An arginine near the C-terminus, just beyond a hydrophobic strand ending in two phenylalanines, is the landmark of this site. The target is a bacterial glycosyltransferase family 2 protein, possibly just one domain of it.

Target sequence: MNSQTVSVIIPCYNAERFLAEAIESALGQSIAATEIIVVDDGSTDQTRAIVARYPQVKYIYQSRQGVSAARNYGLQVSCGEYIVFFRPR

Starting nanobody sequence: DVQLVESGGGLVQPGGSLRLSCAASGDISRFLEMGWYRQAPGKQRELVATITRDGTINYADSVKGRFTISRDNAKNTVYLQMNSLRPEDTAVYYCNAEVPIDERYSRLYWGQGTLVTVSS

A model of the two together, with the target as the first chain:
């Protein structure tokens, strides 16, 4: 098995209901993330407070521009050899 | 794993045209999105064009009206038609594909790139 680095990018907007689950999933063995990046697309709910509970997660913020912009921002700051996106419902 | 192989790069004069191809090893009708990015020397890789599974297309402002992305699902290939080329379009062009892992996650795959040089 390759010892490859994986960046998981979690774009979010008002994600207080799903974000903890998404972060916990990315920390789990199935994804094997070496880096987790939450891109907050201008949330006004408890999204930031939830991310603060996970000091190992990289949090970046942008004013509301939509999910495509958020994914691109996460991609720009990522360091992993492989990129995995979380897809909110 | 999905493999992407770009082709069609080369040297072209300003105002000229090139067509890039990206052949995929998998069934691209199942991919969520495919696209083209480029990286000029000393610059970050930037978005050029994308096409989603449902056919929604997006272009970078710098290429609108000059470049056209298209795909042929039967050939598992995505194309970038580049017209009215300028020296600032000189870059290595990379194909990528977003492929679902499950209902929650997808993985991004990259090709190795094809060089486009626009020079008189």
């Amino acid at each position: 098995m390759n010892s490859q680095t994986v960046s998981v990018i979690i774009p979010c907007y008002n994600a207080e209901r799903f974000l903890a689950e998404a972060i916990e999933s990315a920390l789990g063995q199935s994804i094997a993330a070496t880096e987790i990046i939450v891109v907050d697309d201008g949330s006004t709910d408890q999204t930031r407070a939830i991310v603060a509970r996970y000091p190992q997660v990289k949090y970046i913020y942008q004013s509301r521009q939509g999910v495509s912009a958020a994914r691109n921002y996460g991609l720009q700051v990522s360091c992993g050899e492989y990129i995995v996106f979380f897809r909110p419902r | 794993d999905v493999q992407l192989v770009e082709s069609g790069g080369g040297l072209v004069q300003p105002g000229g045209s090139l067509r890039l191809s990206c052949a995929a090893s998998g069934d691209i009708s199942r991919f969520l999105e495919m696209g083209w990015y480029r990286q000029a020397p000393g610059k970050q890789r930037e978005l050029v064009a994308t096409i989603t599974r449902d056919g929604t297309i997006n272009y970078a402002d710098s290429v609108k009206g000059r470049f056209t992305i298209s795909r042929d699902n039967a050939k598992n290939t995505v194309y970038l038609q580049m017209n009215s080329l300028r020296p600032e379009d000189t870059a290595v062009y990379y194909c990528n594909a977003e492929v679902p892992i499950d209902e929650r996650y997808s993985r991004l795959y990259w090709g190795q790139g094809t060089l486009v040089t626009v020079s008189s």

All structures and outcomes here come from prediction, with no affinity measured. The binder's CDR3 loop initially pairs backbone to backbone with target Ile83, Phe85 and Arg87. Every change is in the binder, and each trial is compared with the parent, the best design so far.

## Trial 1: positions 100 and 108

The changes are Pro100 to Val and Leu108 to Ile. The proline has no stable target contact, while the leucine rests against target Leu75, Ile83 and Phe85. Predicted affinity is far lower, and no reliable binding pose emerges. Lost loop rigidity or an awkward branched side chain could be responsible.

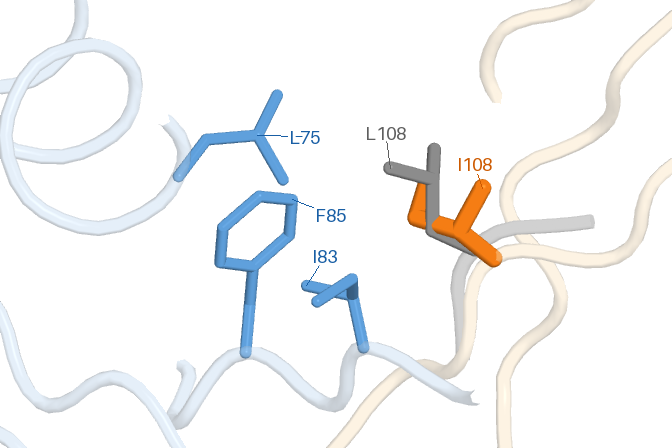
Leu108 to Ile beside target Leu75, Ile83 and Phe85, with the old side chain gray, the new one orange and target residues blue. These views use one predicted model apiece and draw its polar contacts as dashes; the discussion ignores those that don't recur across predictions.

## Trial 2: positions 103 and 108

Glu103 to Asn alters a residue with a backbone hydrogen bond to target Arg87, and Leu108 to Tyr replaces the leucine beside target Leu75. The modelled interface deteriorates sharply, leaving the binder's placement uncertain. Tyrosine may suit that greasy patch poorly, though neither change is isolated.

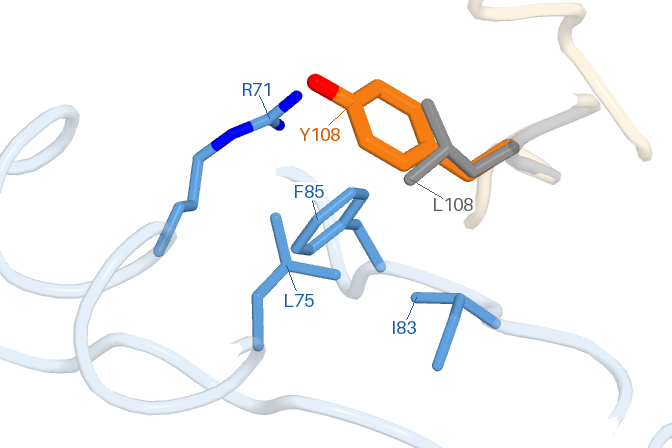
Leu108 to Tyr with target Arg71, Leu75, Ile83 and Phe85.

## Trial 3: positions 105 and 107

Tyr105 to Phe comes with Arg107 to Leu. The tyrosine hydrogen-bonds to target Ser25 and the Ala22 backbone and touches Ile31, Val84 and Phe86; the arginine lies against target Tyr82.

Predicted affinity is higher, and both changes enter the parent. Phe105 keeps the hydrophobic contacts and adds packing with target Val8, Ser25 and Ala26, while Leu107 still meets Tyr82. This largely nonpolar pocket may prefer a ring without a hydroxyl, but the leucine could also contribute.

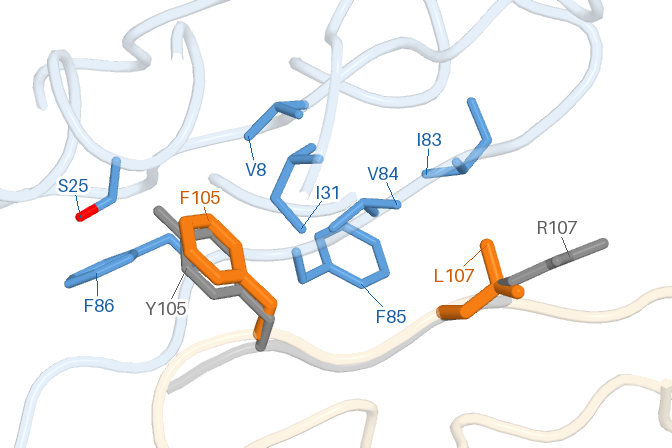
Tyr105 to Phe and Arg107 to Leu with target Val8, Ser25, Ile31, Val84 and Phe86.

## Trial 4: positions 105 and 107

Phe105 to Pro replaces the ring in that pocket, and Leu107 to Phe enlarges the neighbour of target Tyr82. Predicted affinity is much lower, with no dependable pose. Proline probably leaves the pocket empty and distorts the paired backbone.

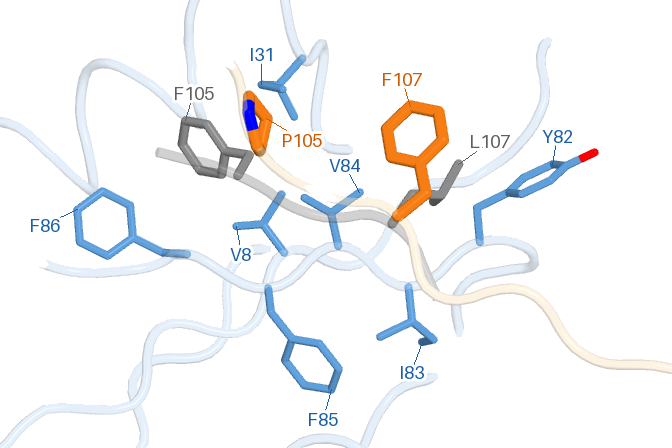
Phe105 to Pro and Leu107 to Phe, overlaid on the parent's pose, with target Val8, Ile31, Tyr82 and Phe86.

## Trial 5: positions 100 and 106

Next are Pro100 to Tyr and Ser106 to Ala. The proline grazes target Arg87, and the serine pairs with the backbone of target Phe85. The modelled interface deteriorates. Both contacts persist, while Arg87 gains a salt bridge with binder Glu98 and loses a backbone hydrogen bond with binder Asp102. That exchange does not clearly explain the result.

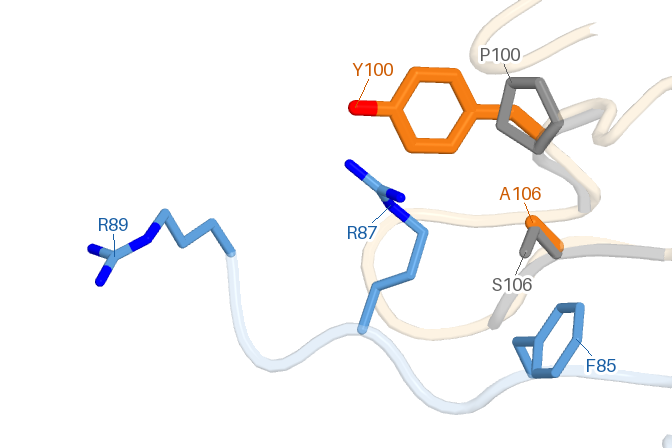
Ser106 to Ala and Pro100 to Tyr with target Phe85, Arg87 and Arg89.

## Trial 6: positions 105 and 106

Phe105 to Val and Ser106 to Glu alter the pocket residue and the backbone partner of target Phe85. Predicted affinity comes out lower. Glu106 gains a salt bridge to target Arg87, but Val105 reaches only Phe86, suggesting an underfilled pocket.

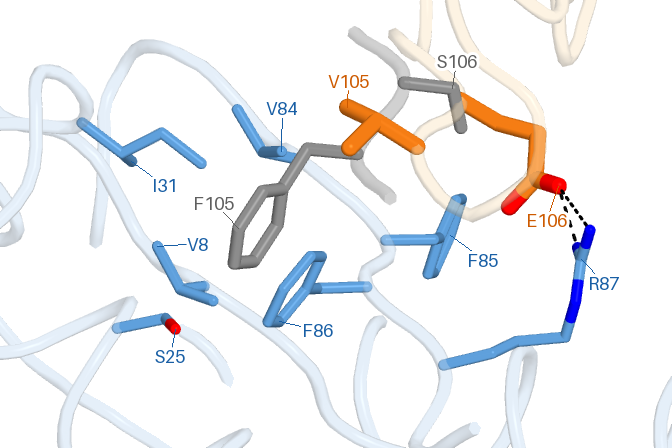
Phe105 to Val and Ser106 to Glu with target Val8, Ser25, Phe86 and Arg87.

## Trial 7: positions 102 and 105

Asp102 to Val changes the residue hydrogen-bonded to target Arg87, and Phe105 to Tyr returns a hydroxyl to the pocket. The result is a far lower predicted affinity. Val102 has no lasting contact, and Tyr105 bonds to target Ser25 but packs against only Val84 and Phe86. Poorer pocket packing and the lost Arg87 bond may both matter.

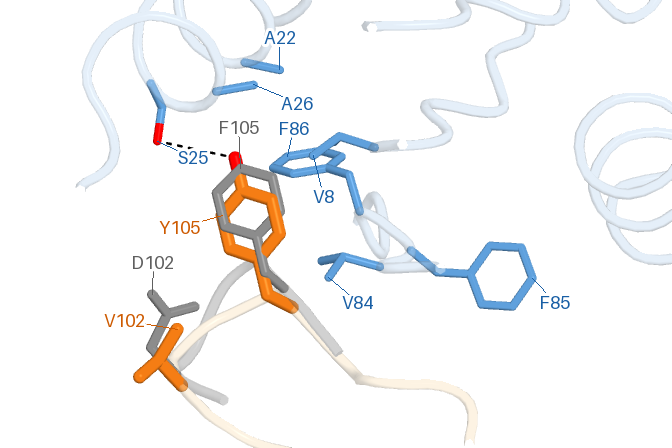
Phe105 to Tyr and Asp102 to Val with target Ala22, Ser25, Val84 and Phe86.

## Trial 8: positions 102 and 108

Asp102 to Glu lengthens a partner of target Arg87, while Leu108 to Phe swaps the residue on target Leu75, Ile83 and Phe85. Predicted affinity is essentially unchanged, so the parent stays. Glu102 shifts to target Ser30 and Ile31, and Phe108 keeps the leucine's contacts. The patch appears to accommodate a nonpolar ring.

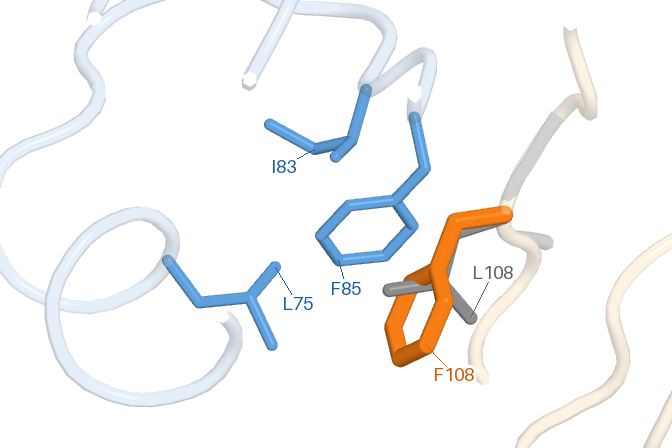
Leu108 to Phe with target Leu75, Ile83 and Phe85.

## Trial 9: positions 100 and 105

Pro100 to Asn and Phe105 to His replace a light contact with target Arg87 and the pocket's phenyl ring. The modelled interface deteriorates severely, and no pose can be trusted. Histidine may be too polar for the pocket, and the loop may loosen without proline.

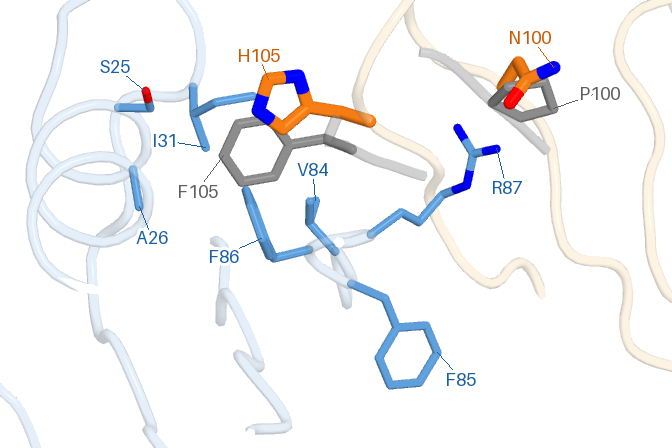
Phe105 to His and Pro100 to Asn, overlaid on the parent's pose, with target Ser25, Ile31, Phe86 and Arg87.

## Trial 10: positions 104 and 108

Arg104 to Trp accompanies Leu108 to Phe. The arginine forms a salt bridge with target Glu21, bonds to Ser25 and leans on Phe86; the leucine covers the target's Leu75 patch. Predicted affinity holds about level, and neither change is kept. Trp104 packs against Glu21 and Phe86 and retains backbone pairing with target Arg87, while Phe108 preserves its position's contacts. The Glu21 salt bridge therefore looks dispensable.

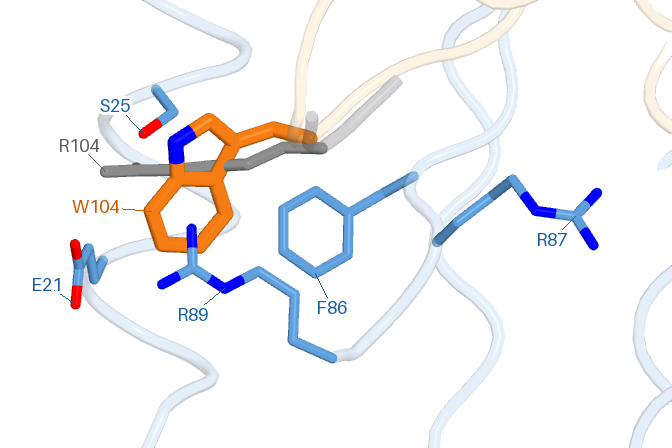
Arg104 to Trp with target Glu21, Ser25, Phe86 and Arg87.

## Trial 11: positions 98 and 108

Here Glu98 to Ser joins Leu108 to Tyr. Both old residues touch target Phe85, and the glutamate also forms a salt bridge with target Arg71. Predicted affinity is much lower. Ser98 makes no consistent contact, and Tyr108 bonds to Arg71 but stops packing against target Leu75 and Ile83. Losing the charge pair, the nonpolar cover or both is the likely cost.

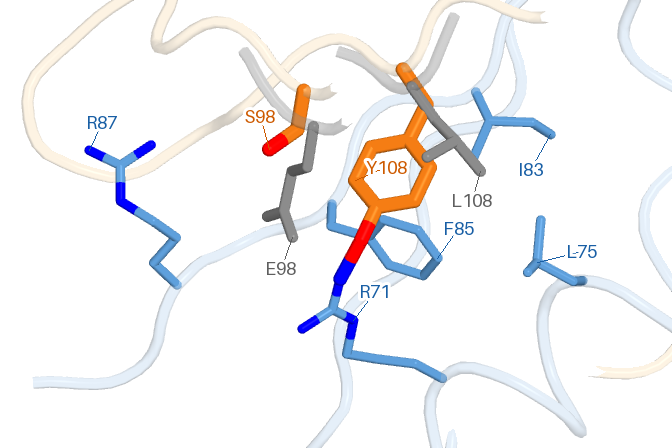
Leu108 to Tyr and Glu98 to Ser with target Arg71, Leu75, Ile83 and Phe85.

## Trial 12: positions 32 and 102

Leu32 to Gln, in CDR1, and Asp102 to Arg both alter residues contacting target Arg87. The modelled interface deteriorates. Gln32 still touches Arg87, while Arg102 moves to target Ser30 and Ile31. Glu102 makes the same move in trial 8 without a net penalty, so the positive charge or the glutamine seems a likelier cause.

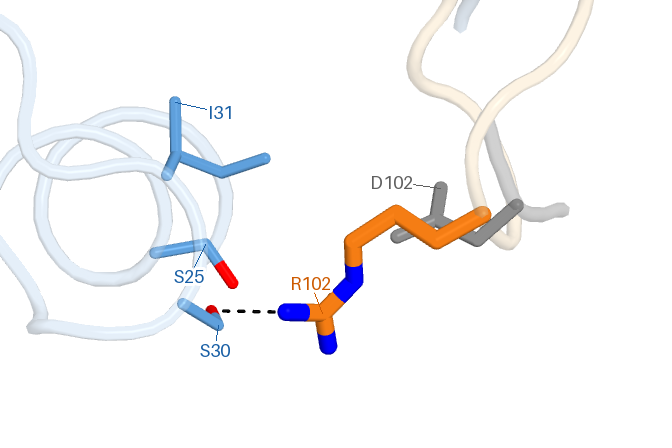
Asp102 to Arg with target Ser25, Ser30 and Ile31.

## Trial 13: positions 105 and 106

Phe105 to Ser and Ser106 to Asp replace the pocket ring and its neighbour on target Phe85. Predicted affinity ends up far lower. Asp106 forms a salt bridge with target Arg87, but Ser105 touches only Phe86 and is probably too small and polar.

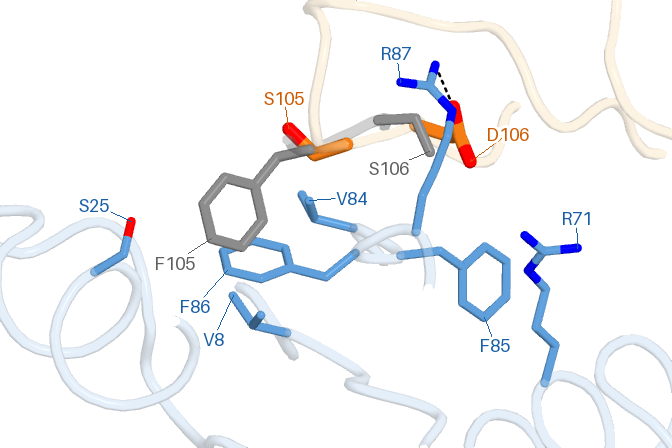
Phe105 to Ser and Ser106 to Asp with target Val8, Val84, Phe86 and Arg87.

## Trial 14: positions 105 and 106

The same pocket and backbone positions take Phe105 to Ile and Ser106 to Asp. The modelled interface deteriorates greatly. Asp106 again pairs with target Arg87, Ile105 meets only Phe86, and binder Arg104 loses its Glu21 salt bridge and Phe86 contact. Hydrophobicity alone seems insufficient at 105, although the aspartate may carry its own cost.

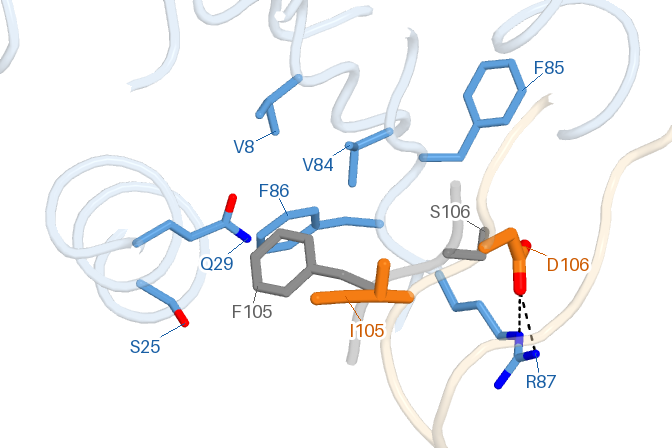
Phe105 to Ile and Ser106 to Asp with target Val8, Ser25, Phe86 and Arg87.

## Trial 15: positions 105 and 107

Phe105 to Arg and Leu107 to Gln exchange the residues in the pocket and on target Tyr82. Predicted affinity is lower. Arg105 contacts only target Phe86, and Gln107 merely brushes the strand, consistent with polar side chains matching this surface poorly.

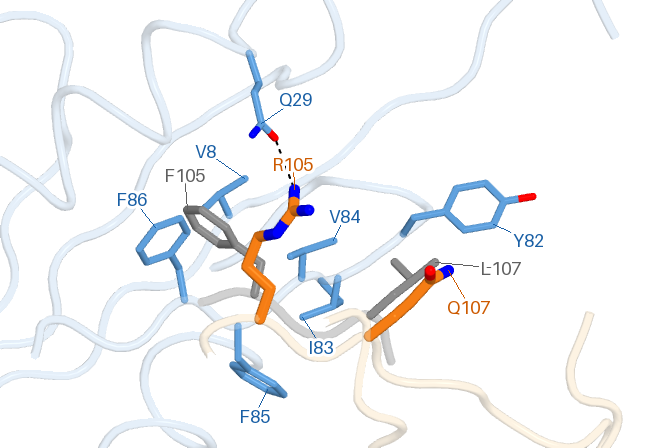
Phe105 to Arg and Leu107 to Gln with target Val8, Tyr82, Val84 and Phe86.

## Trial 16: positions 105 and 108

Phe105 to His and Leu108 to Tyr change the occupants of the pocket and the target's Leu75 patch. Predicted affinity is far lower, and the binder finds no convincing pose. Both changes bring polar atoms to hydrophobic surfaces, which plausibly explains it.

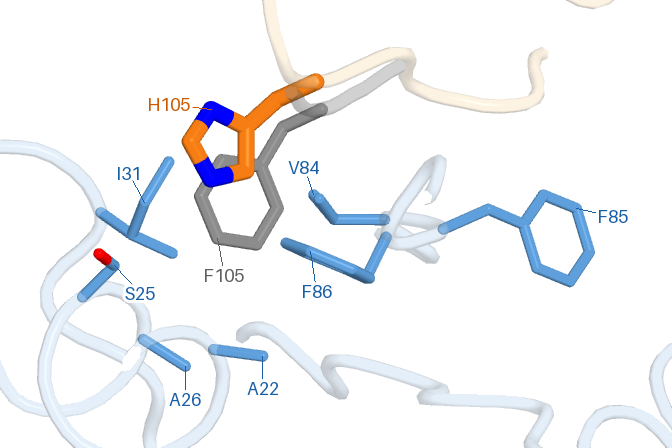
Phe105 to His, overlaid on the parent's pose, with target Ser25, Ile31, Val84 and Phe86.

## Trial 17: positions 32 and 104

Leu32 to Glu is paired with Arg104 to Gln. The leucine rests on target Arg87, and the arginine's side chain engages target Glu21, Ser25 and Phe86.

The modelled interface improves greatly, and both changes are kept. Glu32 forms a salt bridge with Arg87. Gln104 gives up Glu21 but retains Ser25, Phe86 and the backbone pairing with Arg87. Elsewhere, binder Glu33, Tyr37 and Glu98 gain contacts with target Ser68, Asn72 and Arg71, respectively. Both changes make the binder more negative, which probably suits the target's arginines, but their shares cannot be separated.

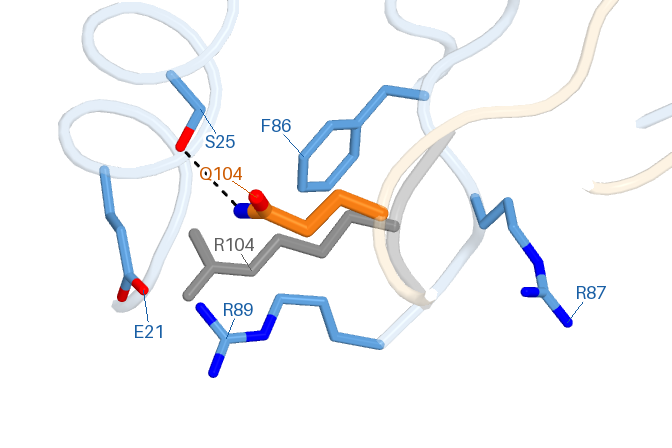
Arg104 to Gln with target Glu21, Ser25, Phe86, Arg87 and Arg89.

The best design overall comes from trial 17 and has a far higher predicted affinity than the start. It carries Leu32 to Glu, Arg104 to Gln, Tyr105 to Phe and Arg107 to Leu.

Final sequence: DVQLVESGGGLVQPGGSLRLSCAASGDISRFEEMGWYRQAPGKQRELVATITRDGTINYADSVKGRFTISRDNAKNTVYLQMNSLRPEDTAVYYCNAEVPIDEQFSLLYWGQGTLVTVSS

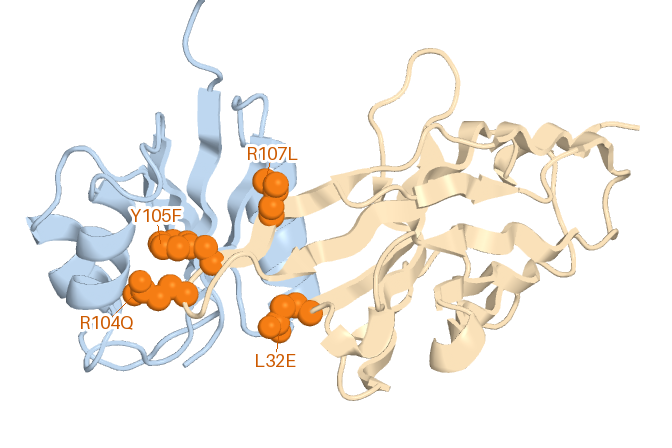
The final complex, with the target pale blue, the binder pale orange and side chains that differ from the start as orange spheres.

The predictions favor a CDR3 whose backbone at 104, 106 and 108 pairs with target Arg87, Phe85 and Ile83. Along it, they favor Phe105 in the pocket lined by target Val8, Ile31, Val84 and Phe86, Leu107 against target Tyr82, and leucine or phenylalanine at 108 over target Leu75. Around this core, they favor acidic binder residues, with Glu32 facing target Arg87 and Glu33 and Glu98 facing target Arg71. Position 104 can be neutral.

Since all changes come in pairs, the cautions are inferences. The predictions argue against small, branched or polar side chains at 105, tyrosine at 108 and removing Glu98, and they give no reason to replace Pro100 or Ser106. In these models, a new salt bridge from 106 never makes up for taking the ring out of the pocket.